# Fitting an antibody to the toxin HicA

A glutamate sits on a helix of the bacterial toxin HicA, offering its charged tip to a tyrosine on our starting antibody Fv. From there, we change the antibody and compare each mutant with the working design, the best one so far. All structures and binding verdicts here are computed predictions, not measurements.

Target: MPKLPILKPKDAIKRFQKLGFVKDRQTGSHVILYHMKTKQRATIPLHLKDLPKGTLKAILNQTGISVEEFISV

Starting antibody: VH: EVQLVQSGAEVKKPGSSVKVSCKASGGTFSNFAFSWVRQAPGQGLEWMGVILLIYGATNYAQKFQGRVTITADESTSTAYMELSSLRSEDTAVYYCARFHDKDQYIFYWGQGTLVTVSS VL: NFMLTQPHSVSESPGKTVTISCTRSSGDDDIPGVQWYQQRPGSAPTTVIYENNKRPSGVPDRFSGSIDSSSNSASLTISGLKTEDEADYYCQSIDISAGSKVFGGGTKLTVL

Predicted starting complex, target first:
Amino acid sequence: MPKLPILKPKDAIKRFQKLGFVKDRQTGSHVILYHMKTKQRATIPLHLKDLPKGTLKAILNQTGISVEEFISV
Amino acid sequence: EVQLVQSGAEVKKPGSSVKVSCKASGGTFSNFAFSWVRQAPGQGLEWMGVILLIYGATNYAQKFQGRVTITADESTSTAYMELSSLRSEDTAVYYCARFHDKDQYIFYWGQGTLVTVSS
Amino acid sequence: NFMLTQPHSVSESPGKTVTISCTRSSGDDDIPGVQWYQQRPGSAPTTVIYENNKRPSGVPDRFSGSIDSSSNSASLTISGLKTEDEADYYCQSIDISAGSKVFGGGTKLTVL
């Protein structure tokens, strides 16, 4: 099974944007991303220097994106 | 089993473009990820790029960035690959392959499309 | 950006066992998501191993795959070799940083 990379919040946001997510809004310490077609929503914390793999995995699970899909872009 | 049927062989002049189609039958088209892979005569397999149909997202190999465009038409269950600014070294068999499905990770390959670029 | 290196050719007698290696040029973890493809002359490739060690329906159990993290490699093992196994074999993995699929250079298997 493929491993998740360690990403900065901005790099994770870029990868979600490659998957077709757009910024909906930024609330305090988070950016909210939305996919118009799938109706999926991702919430990315901004205050961390790096997203730990466990945090990124939780974001993917909550959003409904598989690790395989996320690493393909 | 999923079947992938590609468009027929093409002969192209240098500097032109080619668009190869790949029609899928069987399975659920919208869940598919489609890769394009080419093979020059007597050479190995070379990955060109992918489309993730659910997201409409694409990712291209750096070598082809700017020359390749991968699209899909869900209503016809067809994926497309267009390669522009063709050169003689682009002569190859072009394969579509279904890869990276949420429920399946198996490559199912089309029959291949020979594209010959001759001056 | 990494490469997958395979031997150019391997040969072995019918009934014997062959192992085809696939070595990643860089990386300090398991090779992610290794697939193996068989290509007979004039034909499209077919999948014989996916997700490191799984076989698609219809692939004989004499085909097996494995990962070796210590050598940064994957292997395809074919036991009980048959003349019909004579083909080119390609490994494939993913460059996670680029989201790119990477193929090995291919190995021609000859069954003597």
């Amino acid at each position: 099974m493929p491993k998740l990379p360690i990403l900065k919040p901005k790099d994770a946001i870029k990868r979600f944007q490659k998957l077709g997510f757009v910024k909906d809004r930024q609330t305090g310490s988070h950016v909210i991303l939305y996919h118009m077609k799938t109706k999926q929503r991702a919430t990315i914390p901004l205050h961390l220097k790096d997203l730990p793999k466990g945090t990124l995995k939780a974001i993917l699970n909550q959003t409904g994106i598989s690790v395989e899909e996320f690493i393909s872009v | 089993e999923v079947q992938l049927v590609q468009s027929g062989a093409e002969v192209k002049k240098p500097g032109s473009s080619v668009k190869v189609s790949c029609k899928a039958s069987g399975g659920t088209f919208s869940n598919f990820a489609f890769s394009w892979v080419r093979q020059a005569p007597g050479q190995g397999l070379e990955w060109m790029g992918v489309i993730l149909l659910i997201y409409g997202a694409t990712n291209y190999a750096q070598k082809f960035q700017g020359r390749v465009t991968i699209t899909a038409d869900e209503s016809t269950s067809t994926a497309y690959m267009e390669l522009s600014s063709l050169r003689s070294e682009d002569t190859a068999v072009y394969y579509c392959a279904r890869f990276h499905d949420k429920d399946q990770y198996i490559f199912y390959w089309g029959q291949g499309t020979l594209v010959t670029v001759s001056s | 950006n990494f490469m997958l290196t395979q031997p150019h050719s391997v040969s072995e007698s019918p009934g014997k066992t062959v192992t085809i290696s696939c070595t990643r040029s860089s990386g300090d973890d398991d090779i992610p998501g290794v697939q193996w493809y068989q290509q007979r002359p004039g034909s499209a490739p077919t999948t014989v191993i996916y997700e490191n060690n799984k076989r698609p329906s219809g692939v004989p159990d004499r085909f097996s795959g494995s990962i070796d993290s210590s050598s940064n490699s994957a292997s395809l093992t074919i036991s009980g070799l048959k003349t019909e196994d004579e083909a080119d074999y390609y490994c494939q993995s993913i460059d996670i940083s680029a989201g790119s699929k990477v193929f090995g250079g291919g190995t021609k298997l000859t069954v003597l």

H: and L: mark the antibody's heavy and light chains, and unprefixed residues belong to HicA. Numbering runs sequentially along each chain.

## 1. Three loops at once

Problem: With H:L53P + H:D101T + L:N52D, is binding tightened or loosened?

Solution: Greatly tightened, by prediction. In CDR-H3, H:Asp101 has no steady partner, whereas H:Thr101 rests against the helix glutamate, Glu69, hydrogen-bonds to it, and adds a backbone hydrogen bond to Ser66. H:Pro53 keeps CDR-H2's backbone bond to Lys37, and position L:52 stays uninvolved. This mutant alone cannot assign credit, and all three substitutions carry forward.

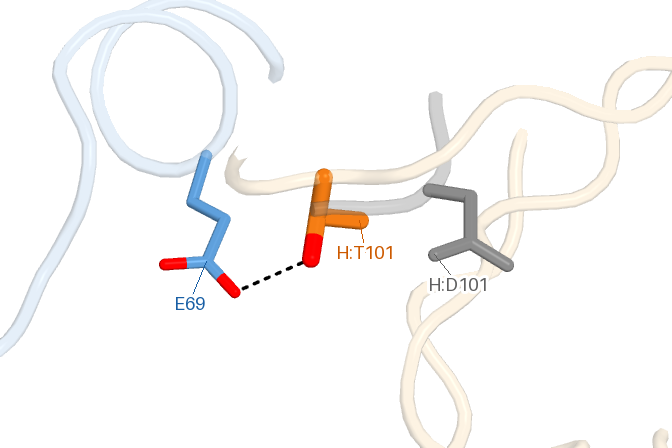
H:D101T beside Glu69, with the old side chain gray, the new one orange and the target blue. Each close-up shows one of several predicted models, with close polar atoms joined by dashes; the text follows the consensus of the predictions, so the two can differ.

## 2. A ring and two acids

Problem: Does H:L52Y + H:F99E + H:T101D give HicA a stronger partner?

Solution: No, a far weaker one is predicted. The substitutions replace H:Leu52 and H:Thr101, both lying against Glu69, and H:Phe99, which grazes Glu68 and Ser72. No reliable structure emerges, so repulsion between the new acids and those glutamates is only a guess.

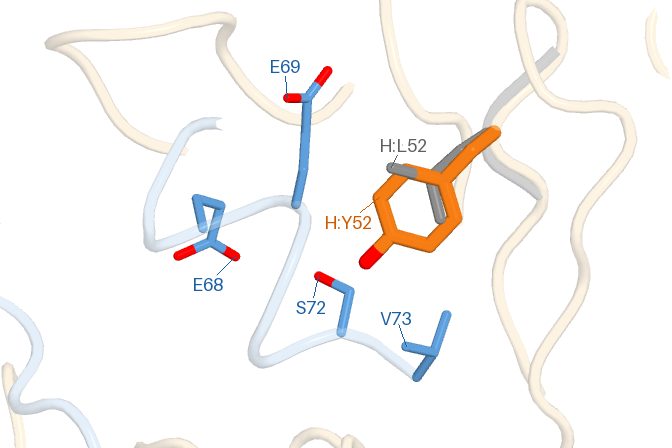
H:L52Y laid onto the earlier design's pose, near Glu68, Glu69, Ser72 and Val73.

## 3. Aspartate at H:101

Problem: Does H:T101D alone make a better binder?

Solution: No, a much worse one in the model. The threonine's contacts with Ser66 and Glu69 vanish, H:Tyr55 trades its hydrogen bond to Glu69 for one to Gln40, and H:Lys102 lets go of Gly64. An acid probably sits poorly beside Glu69, which suggests that threonine matters to the first mutant's gain.

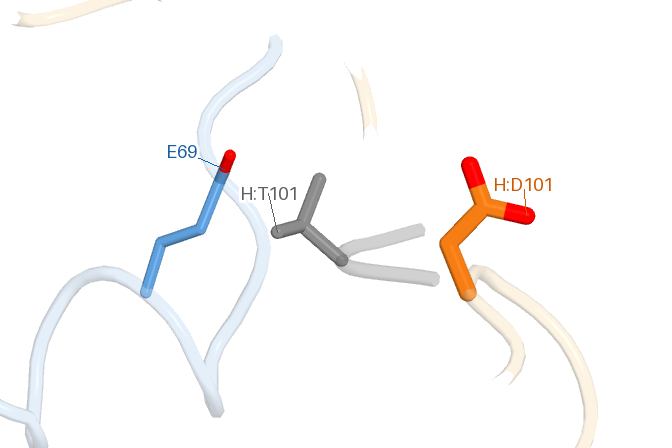
H:T101D next to Glu69.

## 4. Valine at H:102

Problem: Does H:K102V tighten or loosen binding?

Solution: It is predicted to loosen it sharply. H:Lys102 in CDR-H3 forms a salt bridge with Glu69 and a hydrogen bond to the Gly64 backbone. The mutant's placement is uncertain, but a short, nonpolar side chain can supply neither interaction.

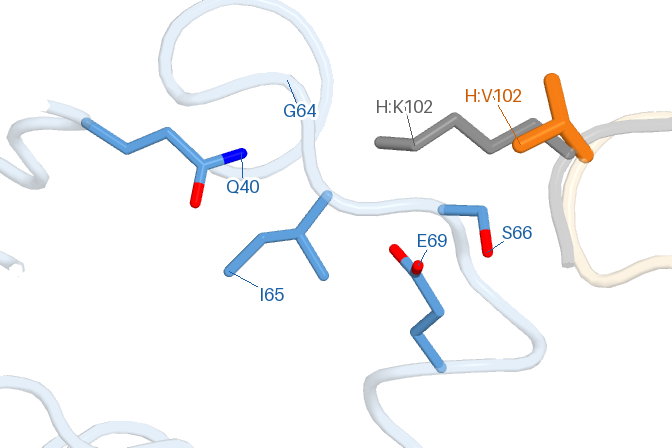
H:K102V with Gln40, Gly64, Ile65, Ser66 and Glu69.

## 5. Proline at H:105

Problem: Does HicA get a stronger partner with H:Y105P?

Solution: Yes, a stronger one is expected, and the substitution joins the working design. Tyrosine and proline both lean on Glu68, so the contacts don't explain the gain. Proline may stiffen CDR-H3 in a useful shape.

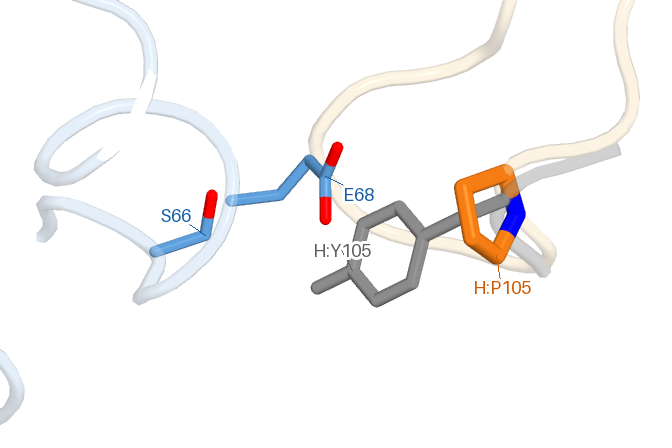
H:Y105P beside Ser66 and Glu68.

## 6. Alanine at L:33

Problem: Does L:G33A improve the binder?

Solution: No, it is predicted to be about the same. This CDR-L1 glycine has no lasting contact, and alanine only brushes Met1 and Pro2, apparently too lightly to matter. Glycine stays.

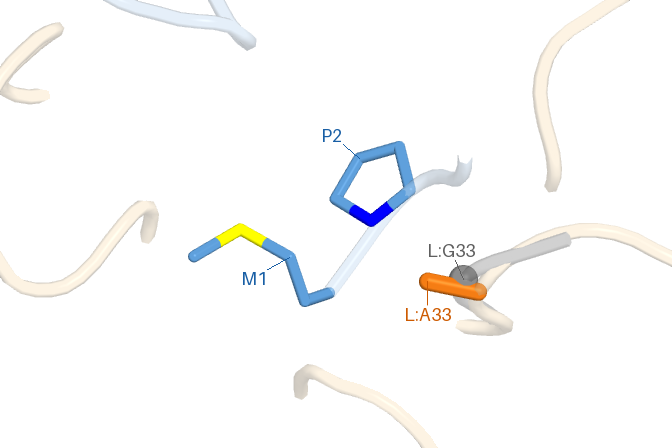
L:G33A near Met1 and Pro2.

## 7. Larger nonpolar side chains

Problem: With H:A57V + L:P32W + L:G99W, is binding tighter or looser?

Solution: Looser, the model suggests. H:Val57 meets Leu19 as alanine does. L:Trp32 reaches Lys3, Pro5 and Ile71 where proline has no steady contact, and L:Trp99 presses on Arg15 and Ile71 where glycine only skims the surface. However, backbone hydrogen bonds from H:Tyr55 to His35 and L:Ile96 to Arg15 disappear. The combined bulk may shift the fit.

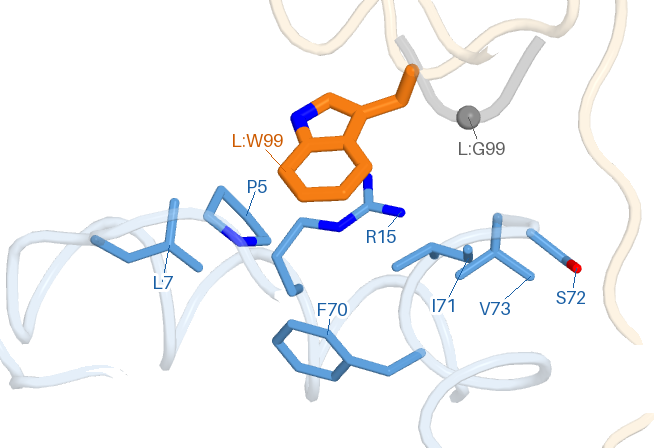
L:G99W amid residues including Pro5, Arg15, Ile71 and Val73.

## 8. CDR-H3 and two light-chain loops

Problem: Is H:K102H + L:G33W + L:S97D a stronger partner than the working design?

Solution: No, a far weaker one by prediction. H:His102 hydrogen-bonds to Glu69 but lacks lysine's salt bridge and its bond to Gly64. L:Trp33 adds packing against Pro2, Val67, Glu68 and Ile71, while L:Asp97, like serine, hardly meets Arg15. Losing lysine is a plausible cause, given mutant 4, but is not isolated here.

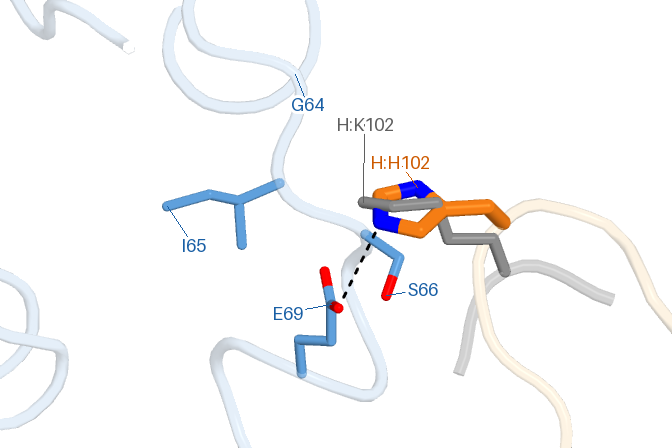
H:K102H with Gly64, Ile65, Ser66 and Glu69.

## 9. Valine at L:32

Problem: Does L:P32V make a better binder?

Solution: Yes, in the model it does, and we keep it. Unlike proline, this CDR-L1 valine settles against Pro2. Elsewhere, L:Glu51 gains a salt bridge with Lys3 and H:Leu52 reaches Ser72. A modest nonpolar group seems to suit HicA's N-terminal loop.

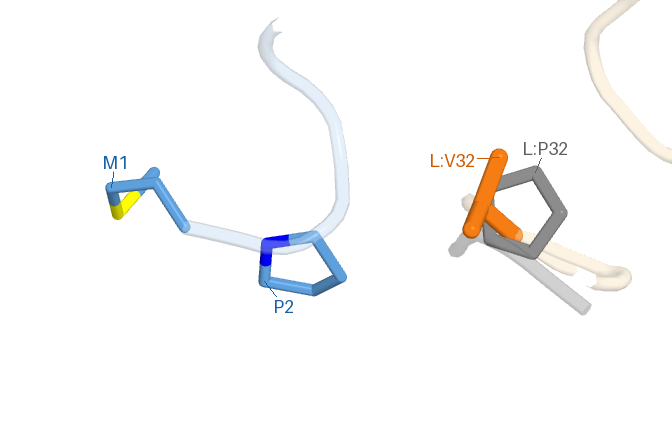
L:P32V beside Met1 and Pro2.

## 10. Three polar groups

Problem: Does H:G56Q + H:P105Y + L:G99S tighten or loosen the grip?

Solution: It loosens the predicted grip. L:Ser99 turns glycine's faint CDR-L3 contacts into hydrogen bonds with Arg15 and the Val73 backbone. But H:Gln56 loses glycine's light touch on Lys37, and H:Pro53 loses its bond there. H:Tyr105 still meets Glu68, though it undoes an earlier gain and probably contributes to the drop.

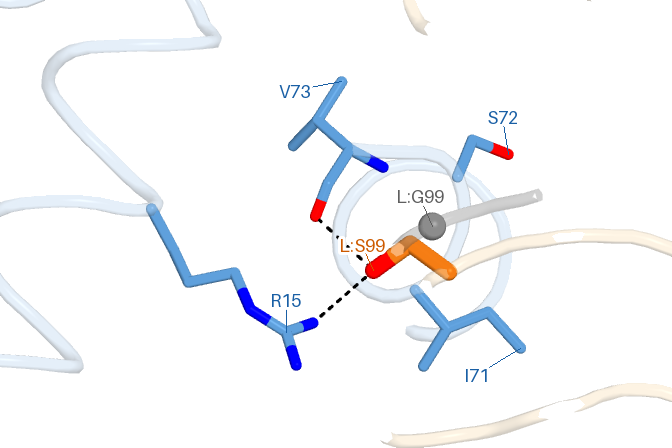
L:G99S among Arg15, Ile71, Ser72 and Val73.

## 11. Asparagine at H:55

Problem: Does H:Y55N offer HicA a stronger partner?

Solution: No, a much weaker one is expected. H:Tyr55 in CDR-H2 nestles among Leu19, His35, Thr38, Ile65 and Glu69, hydrogen-bonding to the last. The mutant cannot be placed reliably, but asparagine is presumably too small and polar to replace the ring.

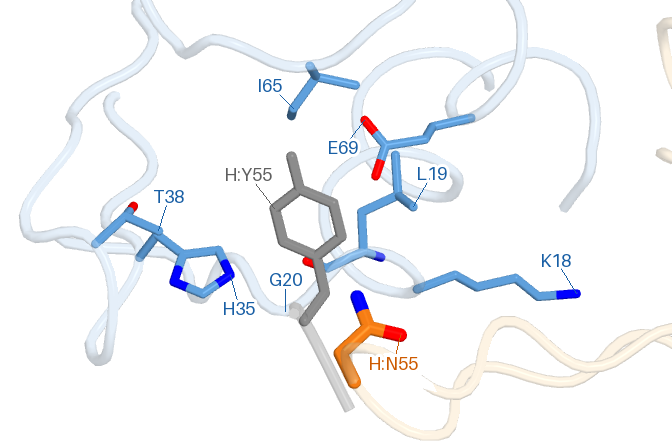
H:Y55N with neighbors including Leu19, His35, Thr38, Ile65 and Glu69.

## 12. Histidine at H:52

Problem: Is the binder better with H:L52H?

Solution: No, it is predicted to be far worse. H:Leu52 in CDR-H2 lies against Glu69 and Ser72. A rigid, polar ring may fit there poorly, though there is no trustworthy structure to check.

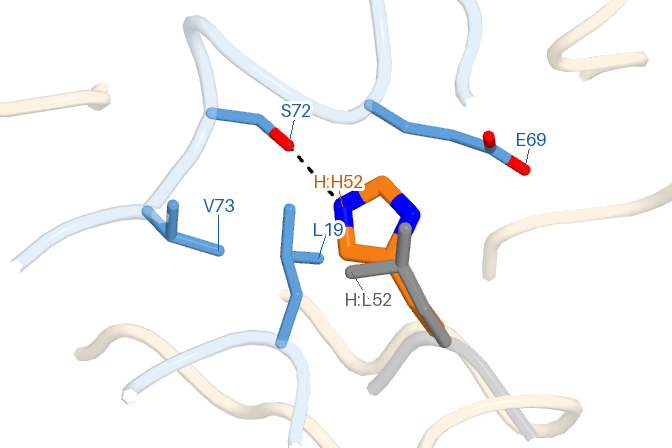
H:L52H near Leu19, Glu69, Ser72 and Val73.

## 13. Tyrosine at H:52

Problem: With H:L52Y alone, is binding tightened or loosened?

Solution: Greatly loosened, according to the model. Tyrosine keeps leucine's partners and even hydrogen-bonds to Ser72. Yet H:Asn59 loses its packing with Val73, H:Pro105 leaves Glu68, and the salt bridge to Lys3 breaks. As with histidine, a ring may be the wrong shape for this space.

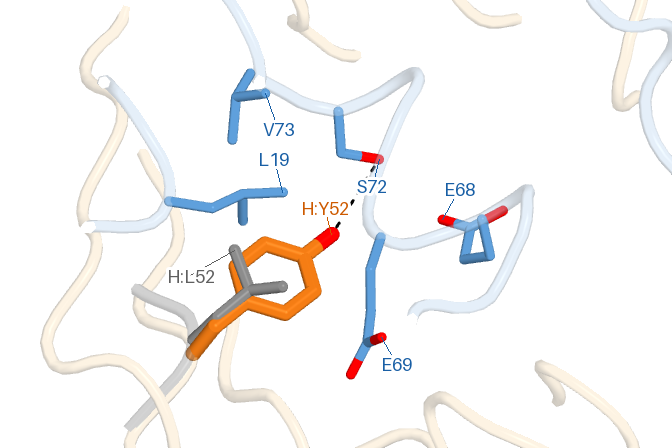
H:L52Y with Leu19, Glu68, Glu69, Ser72 and Val73.

## 14. CDR-H2, CDR-H3 and CDR-L3

Problem: Does H:Y55I + H:P105N + L:A98L yield a stronger partner?

Solution: No, the prediction is a far weaker one. It gives up the tyrosine ring, the proline against Glu68 and an alanine that grazes Val73. The new contacts are uncertain, but mutant 11 makes the missing tyrosine a likely contributor.

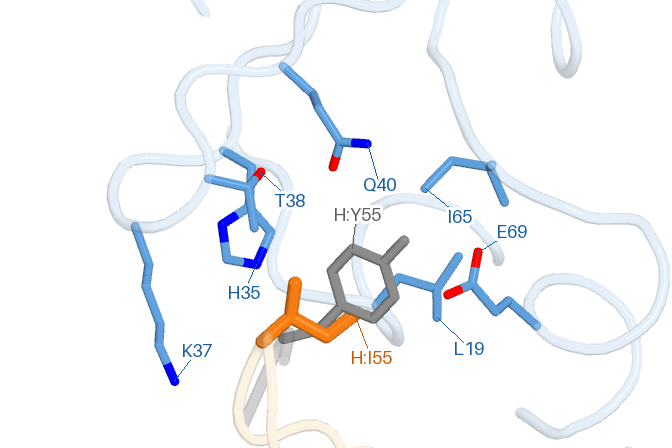
H:Y55I laid onto the earlier design's pose, near residues including Leu19, His35, Ile65 and Glu69.

## 15. Two glycines and a phenylalanine

Problem: Does H:G56E + H:F99M + L:G99P make a better binder?

Solution: No, a much worse one by prediction. Each position firms up a marginal contact: H:Glu56 forms a salt bridge with Lys37, H:Met99 lies against Glu68 and Glu69, and L:Pro99 meets Val73. Meanwhile, hydrogen bonds from H:Pro53 to Lys37 and H:Thr101 to Glu69 break, and L:Asp30 replaces L:Glu51 at Lys3. The losses apparently outweigh the gains.

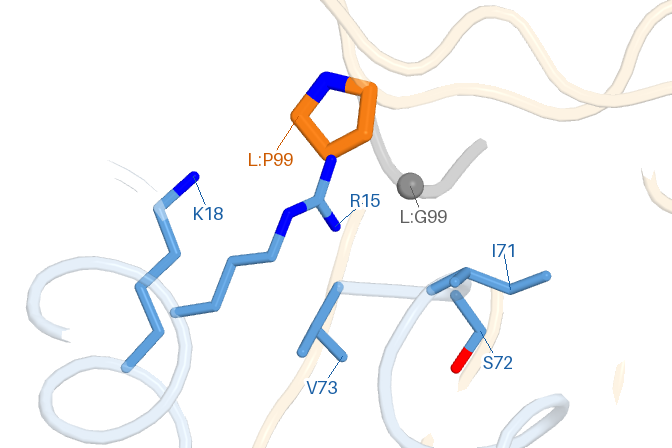
L:G99P among Arg15, Lys18, Ile71, Ser72 and Val73.

## 16. An aspartate and two leucines

Problem: Is binding tighter or looser with H:P53D + H:G56L + L:I96L?

Solution: Far looser in the model. Both heavy-chain positions lose touch with Lys37, and H:Tyr55 slips off Thr38 and Ile65. L:Leu96 keeps the backbone bond to Arg15 but exchanges Lys3 and Pro5 for Ile71. A reshaped CDR-H2 could be responsible, though no single substitution can be blamed.

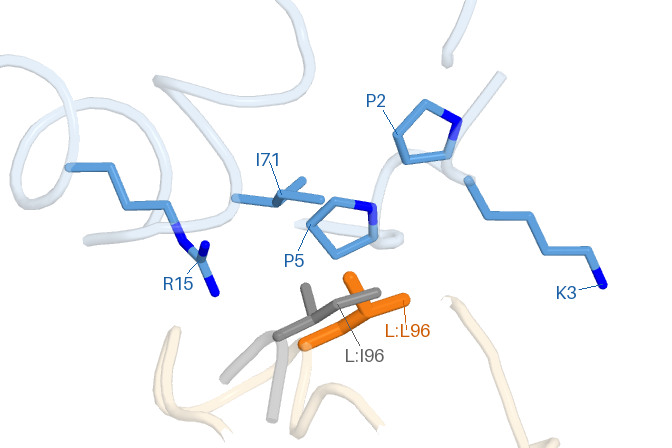
L:I96L with Pro2, Lys3, Pro5, Arg15 and Ile71.

## What HicA wants from a binder

The best design is mutant 9, which carries H:L53P + H:D101T + H:Y105P + L:P32V + L:N52D and is predicted to bind far better than the start.

Final antibody: VH: EVQLVQSGAEVKKPGSSVKVSCKASGGTFSNFAFSWVRQAPGQGLEWMGVILPIYGATNYAQKFQGRVTITADESTSTAYMELSSLRSEDTAVYYCARFHTKDQPIFYWGQGTLVTVSS VL: NFMLTQPHSVSESPGKTVTISCTRSSGDDDIVGVQWYQQRPGSAPTTVIYEDNKRPSGVPDRFSGSIDSSSNSASLTISGLKTEDEADYYCQSIDISAGSKVFGGGTKLTVL

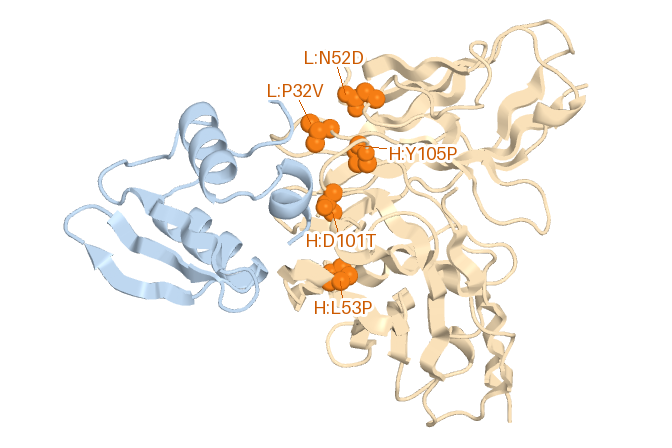
The final complex, with HicA pale blue, the antibody pale orange and side chains that differ from the start as orange spheres.

The predictions favor surrounding Glu69 with complementary side chains: aliphatic leucine at H:52, a hydrogen-bonding aromatic ring at H:55, small, neutral threonine at H:101 and long, positive lysine at H:102. Every tested replacement of these residues, alone or in combination, fares far worse.

Around that core, they favor proline at H:105 against Glu68 and a compact nonpolar side chain at L:32 against Pro2. Backbone hydrogen bonds from H:Pro53 to Lys37 and L:Ile96 to Arg15 also look worth preserving.

The predictions argue against an acid at H:101 and polar rings at H:52. Replacing H:Gly56 or L:Gly99, or adding light-chain tryptophans, also accompanies losses, though only combinations test this. Above all, a new contact is no guarantee of tighter predicted binding when established ones give way.